Designing an antibody against a DUF4224 protein

An arginine reaches out from a helix of our target, a DUF4224 domain-containing protein from Pseudomonadota. Its charged tip invites an acidic partner, while its long stem offers a surface for packing. Our binder is an antibody Fv. The structures and outcomes we discuss are computed predictions, plausible but never checked by measurement.

The target sequence: MESPLFLTADELSTLTGFKSPARQVEWLRTKGWRFEVNGNRRAIVARKYAEKMLGCGVPEAQTYQPNFGAMQGA

The starting antibody: VH: EVQLVESGGGLVQPGGSLRLSCEASEITISDDFMNWVRQAPGKGLEWVSIIFVLGRTNYADSVKGRFTISRDNSKNTMYLQMNSLRAEDTAVYYCARNDDDIEELFWGQGTLVTVSS VL: QSVLTQPPSVSAAPGQKVTISCSGSSSKGIRSYVSWYQQLPGTAPKLLIYDDNKRLSGIPDRFSGSKSGTSATLGITGLQTGDEADYYCGTLDVSIGRNVFGGGTKLTVL

Numbering runs sequentially along each chain and follows no antibody scheme. That arginine is the target's Arg23, initially met by heavy-chain Asp31, Asp32, Phe33 and Asp100. Heavy-chain Glu103 and Glu104 pair with the target's Arg41, while the third light-chain binding loop, CDR-L3, lies between the helix and a strand. Each variant is made from the best design so far, which we call the reference.

True or false: changing light-chain Ser32 to Gly costs predicted binding? False; it is about the same, and the reference stays. This CDR-L1 serine only brushes the target's Gly39 and Arg41, and glycine still grazes Gly39, so there seems little to lose.

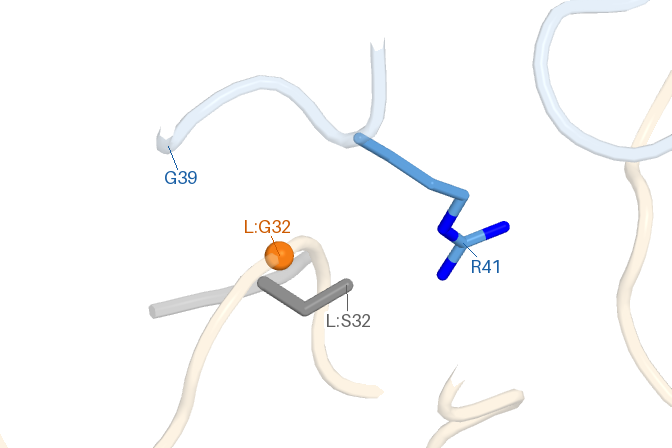
Light-chain Ser32 to Gly, with the old side chain gray, the new residue orange, and target Gly39 and Arg41 blue. Only one of the repeated predictions is pictured each time, with dashes for its possible hydrogen bonds; the discussion ignores those that don't recur across predictions.

Heavy-chain Val53 to Leu with light-chain Leu92 to Arg: good idea or bad? Bad; predicted affinity falls sharply. In the reference, the CDR-H2 valine rests against the target's Phe18, and the CDR-L3 leucine skims its Ala22 and Arg41. The variant has no reliable placement. A positive charge near Arg41 may be unwelcome, but either edit could be responsible.

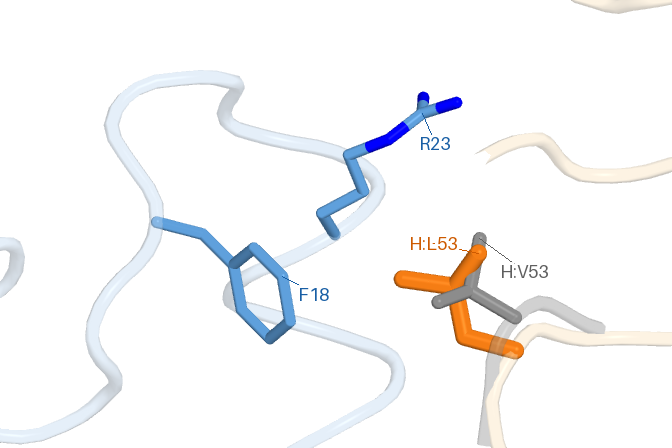
Heavy-chain Val53 to Leu, with target Phe18 and Arg23.

Is it correct that heavy-chain Phe52 to Asn with light-chain Thr91 to Gln outperforms the reference? No; predicted binding is far weaker. The CDR-H2 ring lies against the target's Glu26, while the CDR-L3 threonine hardly reaches its Arg41. Losing the ring's broad surface could matter, though the new arrangement is too uncertain to tell.

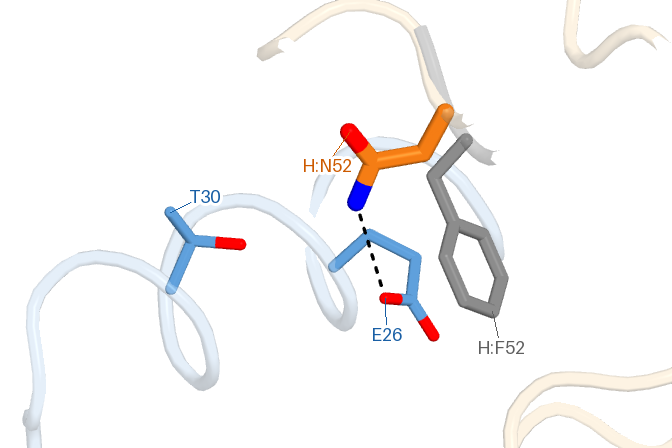
Heavy-chain Phe52 to Asn, with target Glu26 and Thr30.

True or false: heavy-chain Phe52 to Ile with heavy-chain Leu54 to Tyr weakens modelled binding? True; it drops. The original CDR-H2 residues cover the target's helix, phenylalanine at Glu26 and leucine at Trp27 and Thr30. No dependable pose emerges for their replacements, which hints that shape matters here as well as hydrophobicity.

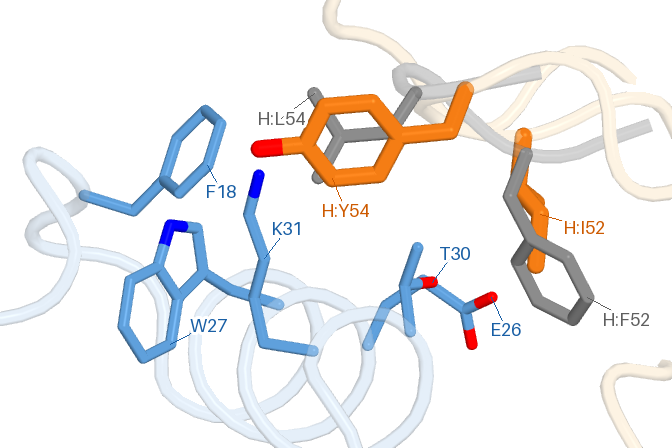
Heavy-chain Phe52 to Ile and Leu54 to Tyr, with target Phe18, Glu26, Trp27, Thr30 and Lys31.

How about heavy-chain Arg56 to Lys with heavy-chain Asn98 to Val, good idea or bad? Bad; computed binding drops steeply. The CDR-H2 arginine forms a salt bridge with the target's Glu26 and lies against its Arg29 despite their like charges. The CDR-H3 asparagine grazes target Arg23. Lysine keeps the charge without arginine's flat tip, but with no trustworthy pose, that explanation remains a guess.

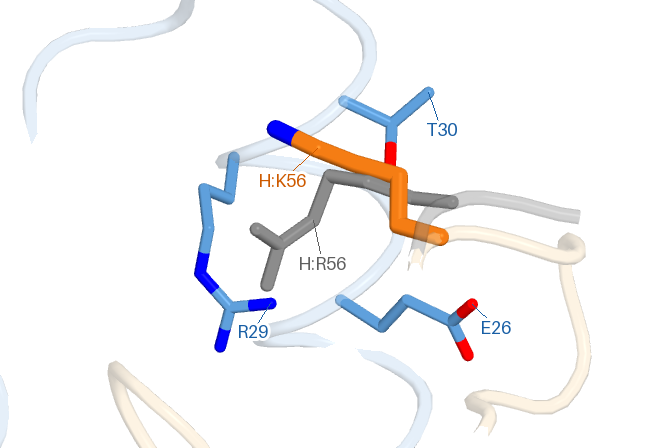
Heavy-chain Arg56 to Lys, with target Glu26, Arg29 and Thr30.

Can we say that heavy-chain Val53 to Ile with light-chain Ser95 to Arg outperforms the reference? Yes; predicted binding improves, and both edits carry forward. Isoleucine keeps valine's contact with the target's Phe18 and also reaches Arg23. The new CDR-L3 arginine retains the backbone hydrogen bond to target Arg29 and adds packing against Val37. Either longer side chain could supply the gain.

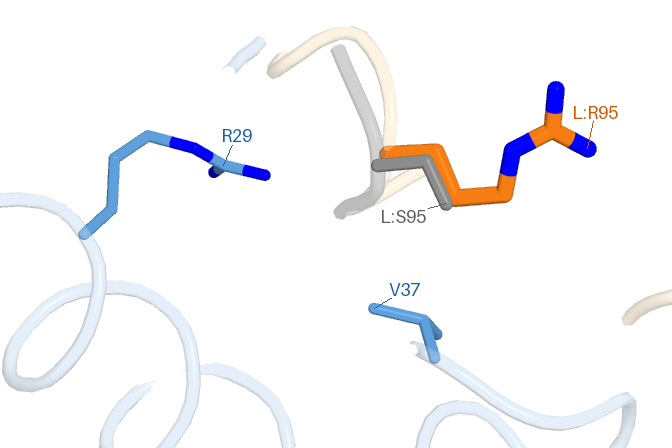
Light-chain Ser95 to Arg, with target Arg29 and Val37.

True or false: heavy-chain Phe33 to Glu with light-chain Val94 to Ile sacrifices predicted binding? True; some is lost. In CDR-H1, glutamate gains a salt bridge to the target's Arg23 but gives up the ring's contacts with Ala22 and Glu26. In CDR-L3, isoleucine loses target Val25. Heavy-chain Asp31 and Glu103 also lose hydrogen bonds to the helix, so the scattered losses seem to outweigh the new charge pair.

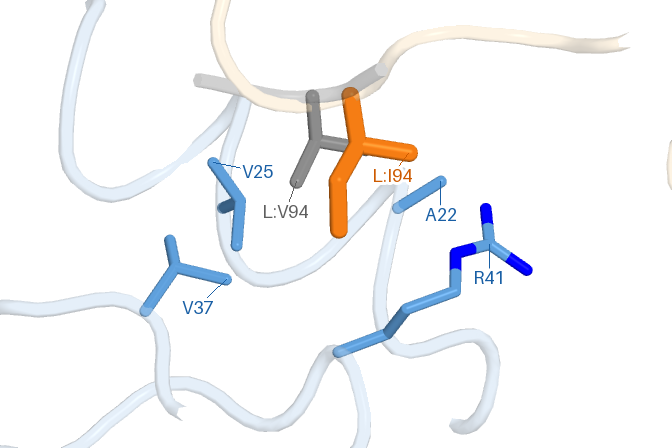
Light-chain Val94 to Ile, with target Ala22, Val25, Val37 and Arg41.

Light-chain Val94 to Met on its own: good idea or bad? Good; predicted affinity rises, and this becomes the reference. Methionine trades the target's Val37 for Glu26 while keeping Ala22, Val25, Arg41 and the backbone hydrogen bond to Arg29. Heavy-chain Glu103 and light-chain Leu92 now also press against target Arg41. A flexible, unbranched side chain may let its neighbours settle closer.

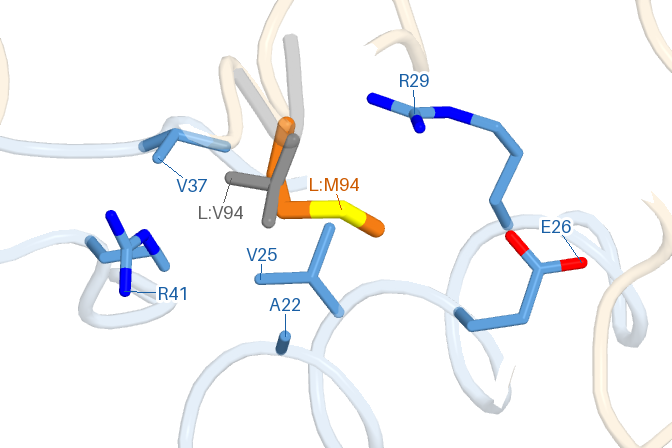
Light-chain Val94 to Met, with target Ala22, Val25, Glu26, Arg29, Val37 and Arg41.

Is it correct that heavy-chain Asp32 to Glu with light-chain Leu92 to Glu beats the reference? No; modelled binding is much weaker. The CDR-H1 aspartate forms a salt bridge with the target's Arg23, and the leucine holds its Arg41 through packing and a backbone hydrogen bond. The variant cannot be placed with confidence, suggesting that complementary charge alone is insufficient.

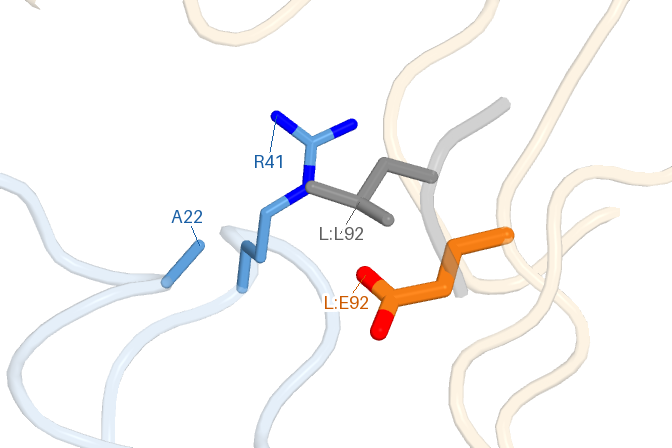
Light-chain Leu92 to Glu, laid onto the reference's pose, with target Ala22 and Arg41.

True or false: heavy-chain Leu54 to Arg with light-chain Leu92 to Asn lowers expected affinity? True, by a wide margin. The heavy-chain leucine covers the target's Trp27 and Thr30, and the light-chain one lies along its Arg41. Polar replacements may suit this packing poorly, although no reliable structure shows what they do.

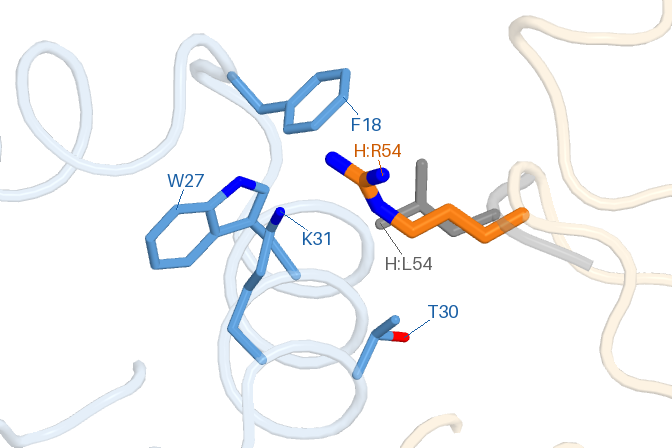
Heavy-chain Leu54 to Arg, with target Phe18, Trp27, Thr30 and Lys31.

Light-chain Tyr33 to Lys with light-chain Gly97 to Ser: good idea or bad? Good; computed affinity rises, and both edits join the reference. In CDR-L1, lysine still leans on the target's Asn40 but lacks tyrosine's hydrogen bond to it. In CDR-L3, serine hydrogen-bonds to target Arg29, which glycine only brushes. That bond could explain the gain, but neither edit is tested alone.

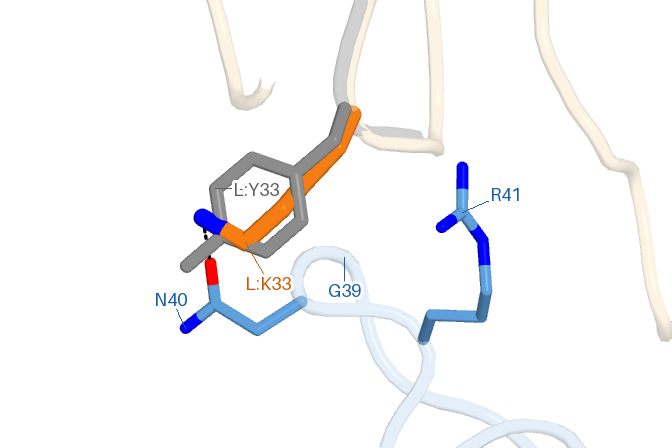
Light-chain Tyr33 to Lys, with target Gly39, Asn40 and Arg41.

Would you say that heavy-chain Glu103 to Asp with light-chain Met94 to Lys outperforms the reference? It does not; predicted binding falls far short. The CDR-H3 glutamate hydrogen-bonds to the target's Ser20 and Ala22 backbone and pairs with its Arg41. Aspartate may be too short for this, while lysine brings charge to methionine's place against target Ala22 and Val25. Without a credible pose, both explanations stay open.

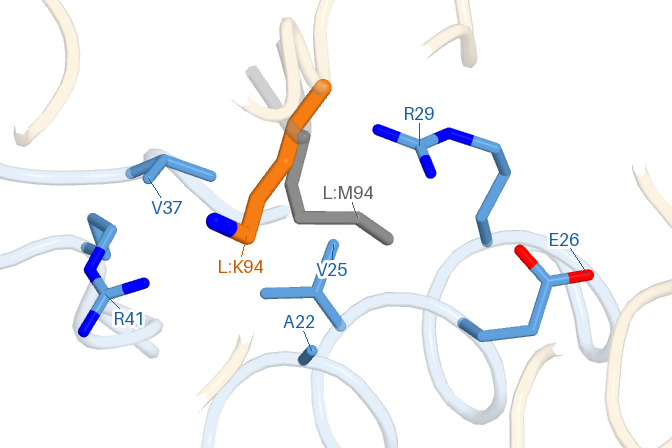
Light-chain Met94 to Lys, with target Ala22, Val25, Glu26, Arg29, Val37 and Arg41.

True or false: light-chain Ser32 to His costs modelled binding? False; it holds steady, and the reference keeps serine. Histidine skims the target's Gly39 and loses serine's faint touch on Arg41. With glycine also tolerated, this position appears peripheral.

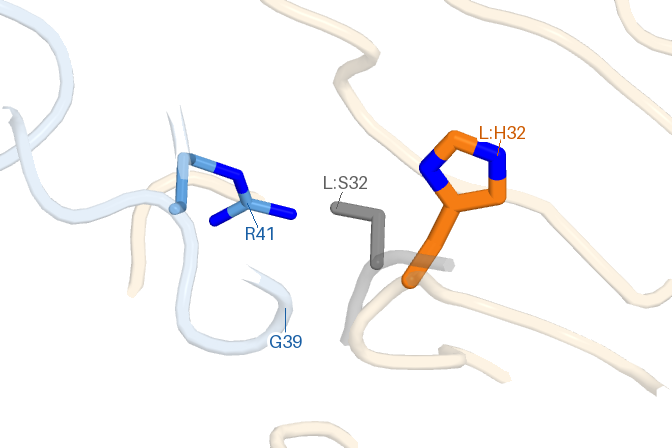
Light-chain Ser32 to His, with target Gly39 and Arg41.

Take heavy-chain Leu54 to Met with heavy-chain Glu104 to Val: good idea or bad? Bad; predicted affinity plunges. Methionine keeps the target's Trp27 and Thr30 and adds Lys31, but valine removes a CDR-H3 salt bridge to target Arg41. Heavy-chain Glu103 and light-chain Leu92 also lose some contact with that arginine, and light-chain Lys33 leaves target Asn40. Disruption around Arg41 seems the likelier cause, though the edits are not separated.

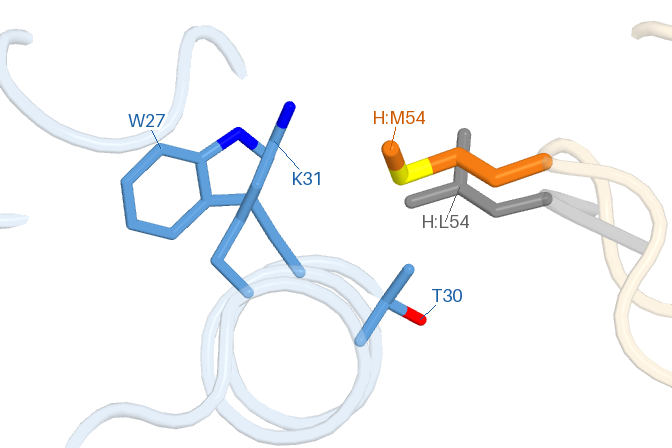
Heavy-chain Leu54 to Met, with target Trp27, Thr30 and Lys31.

Is it correct that heavy-chain Asp100 to Gln with light-chain Arg95 to Phe improves on the reference? No; computed binding is weaker. In CDR-H3, glutamine stays against the target's Arg23 but offers a hydrogen bond in place of a salt bridge. Phenylalanine loses arginine's packing against target Val37 and merely grazes Arg29 and Glu36. Either loss could contribute.

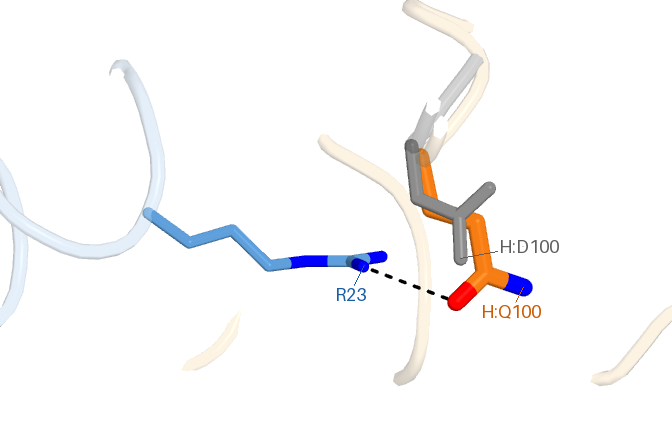
Heavy-chain Asp100 to Gln, with target Arg23.

True or false: heavy-chain Ile53 to Asp reduces predicted binding? False; it is roughly retained, and isoleucine stays in the reference. Packing against the target's Phe18 and Arg23 gives way to a salt bridge with Arg23, apparently an even exchange.

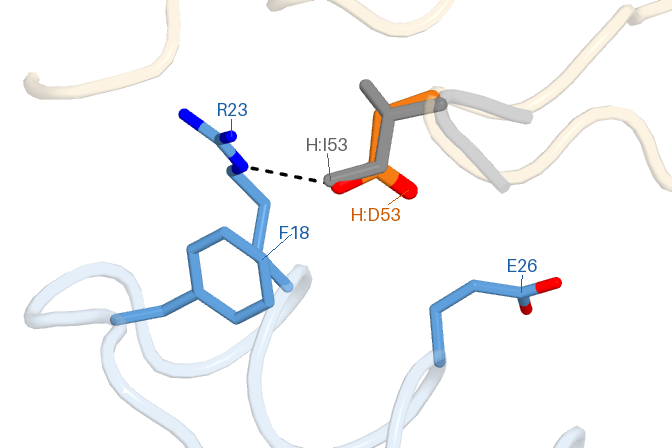
Heavy-chain Ile53 to Asp, with target Phe18, Arg23 and Glu26.

Heavy-chain Ile53 to Gln with heavy-chain Glu103 to Thr: good idea or bad? Bad; expected affinity falls a long way. Glutamine keeps the target's Phe18 and Arg23, adding Glu26 and a hydrogen bond to the Arg23 backbone. Threonine, however, holds none of glutamate's contacts with target Ser20, Pro21, Ala22 and Arg41, and light-chain Leu92 and Met94 lose Arg41 too. This suggests, without isolating it, that the glutamate organizes the region.

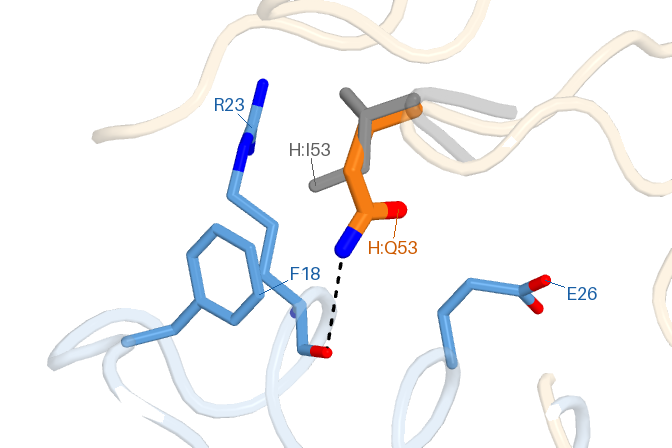
Heavy-chain Ile53 to Gln, with target Phe18, Arg23 and Glu26.

Can we say that heavy-chain Phe52 to Lys outperforms the reference? No; it is predicted to bind less well. Lysine keeps the packing against the target's Glu26 and adds a salt bridge, and nearby heavy-chain residues gain contacts. Farther away, heavy-chain Glu103 loses its packing and Glu104 its salt bridge with target Arg41, while light-chain Lys33 loses target Asn40. The local gain seems to unsettle the other side of the interface.

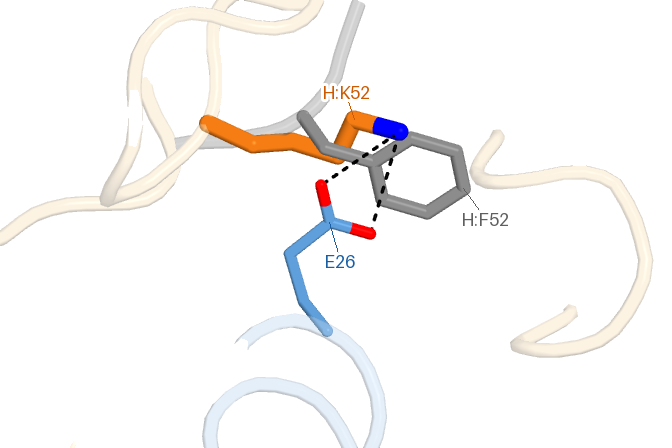
Heavy-chain Phe52 to Lys, with target Glu26.

The best design overall carries heavy-chain Val53 to Ile and the light-chain edits Tyr33 to Lys, Val94 to Met, Ser95 to Arg and Gly97 to Ser. It is predicted to bind far better than the start, with a confidently modelled interface.

Its sequence: VH: EVQLVESGGGLVQPGGSLRLSCEASEITISDDFMNWVRQAPGKGLEWVSIIFILGRTNYADSVKGRFTISRDNSKNTMYLQMNSLRAEDTAVYYCARNDDDIEELFWGQGTLVTVSS VL: QSVLTQPPSVSAAPGQKVTISCSGSSSKGIRSKVSWYQQLPGTAPKLLIYDDNKRLSGIPDRFSGSKSGTSATLGITGLQTGDEADYYCGTLDMRISRNVFGGGTKLTVL

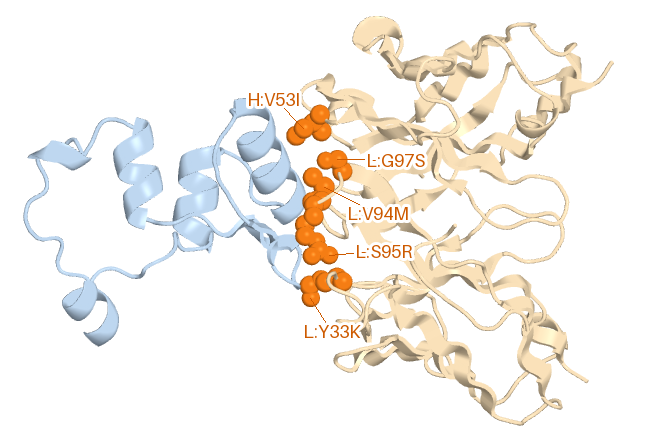
The whole final complex, with the target pale blue, the binder pale orange and side chains that differ from the start as orange spheres.

So what does this target want? The predictions favor well-placed acids at its arginines: heavy-chain Asp100 at target Arg23, and heavy-chain Glu103 and Glu104 at target Arg41. Along the helix they favor aromatic heavy-chain Phe33 and Phe52 and nonpolar Leu54, with heavy-chain Arg56 meeting target Glu26. On the light chain they favor Leu92 and flexible, nonpolar Met94, the only edit shown to help by itself. Light-chain Arg95, Lys33 and Ser97 and heavy-chain Ile53 are supported only as members of pairs. Light-chain position 32 tolerates variation, and heavy-chain position 53 accepts either packing or a salt bridge.

The predictions disfavor variants that shorten or remove those glutamates, put polar side chains at light-chain 92 or 94, or replace the helix-facing rings, though most of that evidence comes from paired edits. They also caution against gaining a salt bridge in one place at the cost of contacts around the target's Ala22 and Arg41.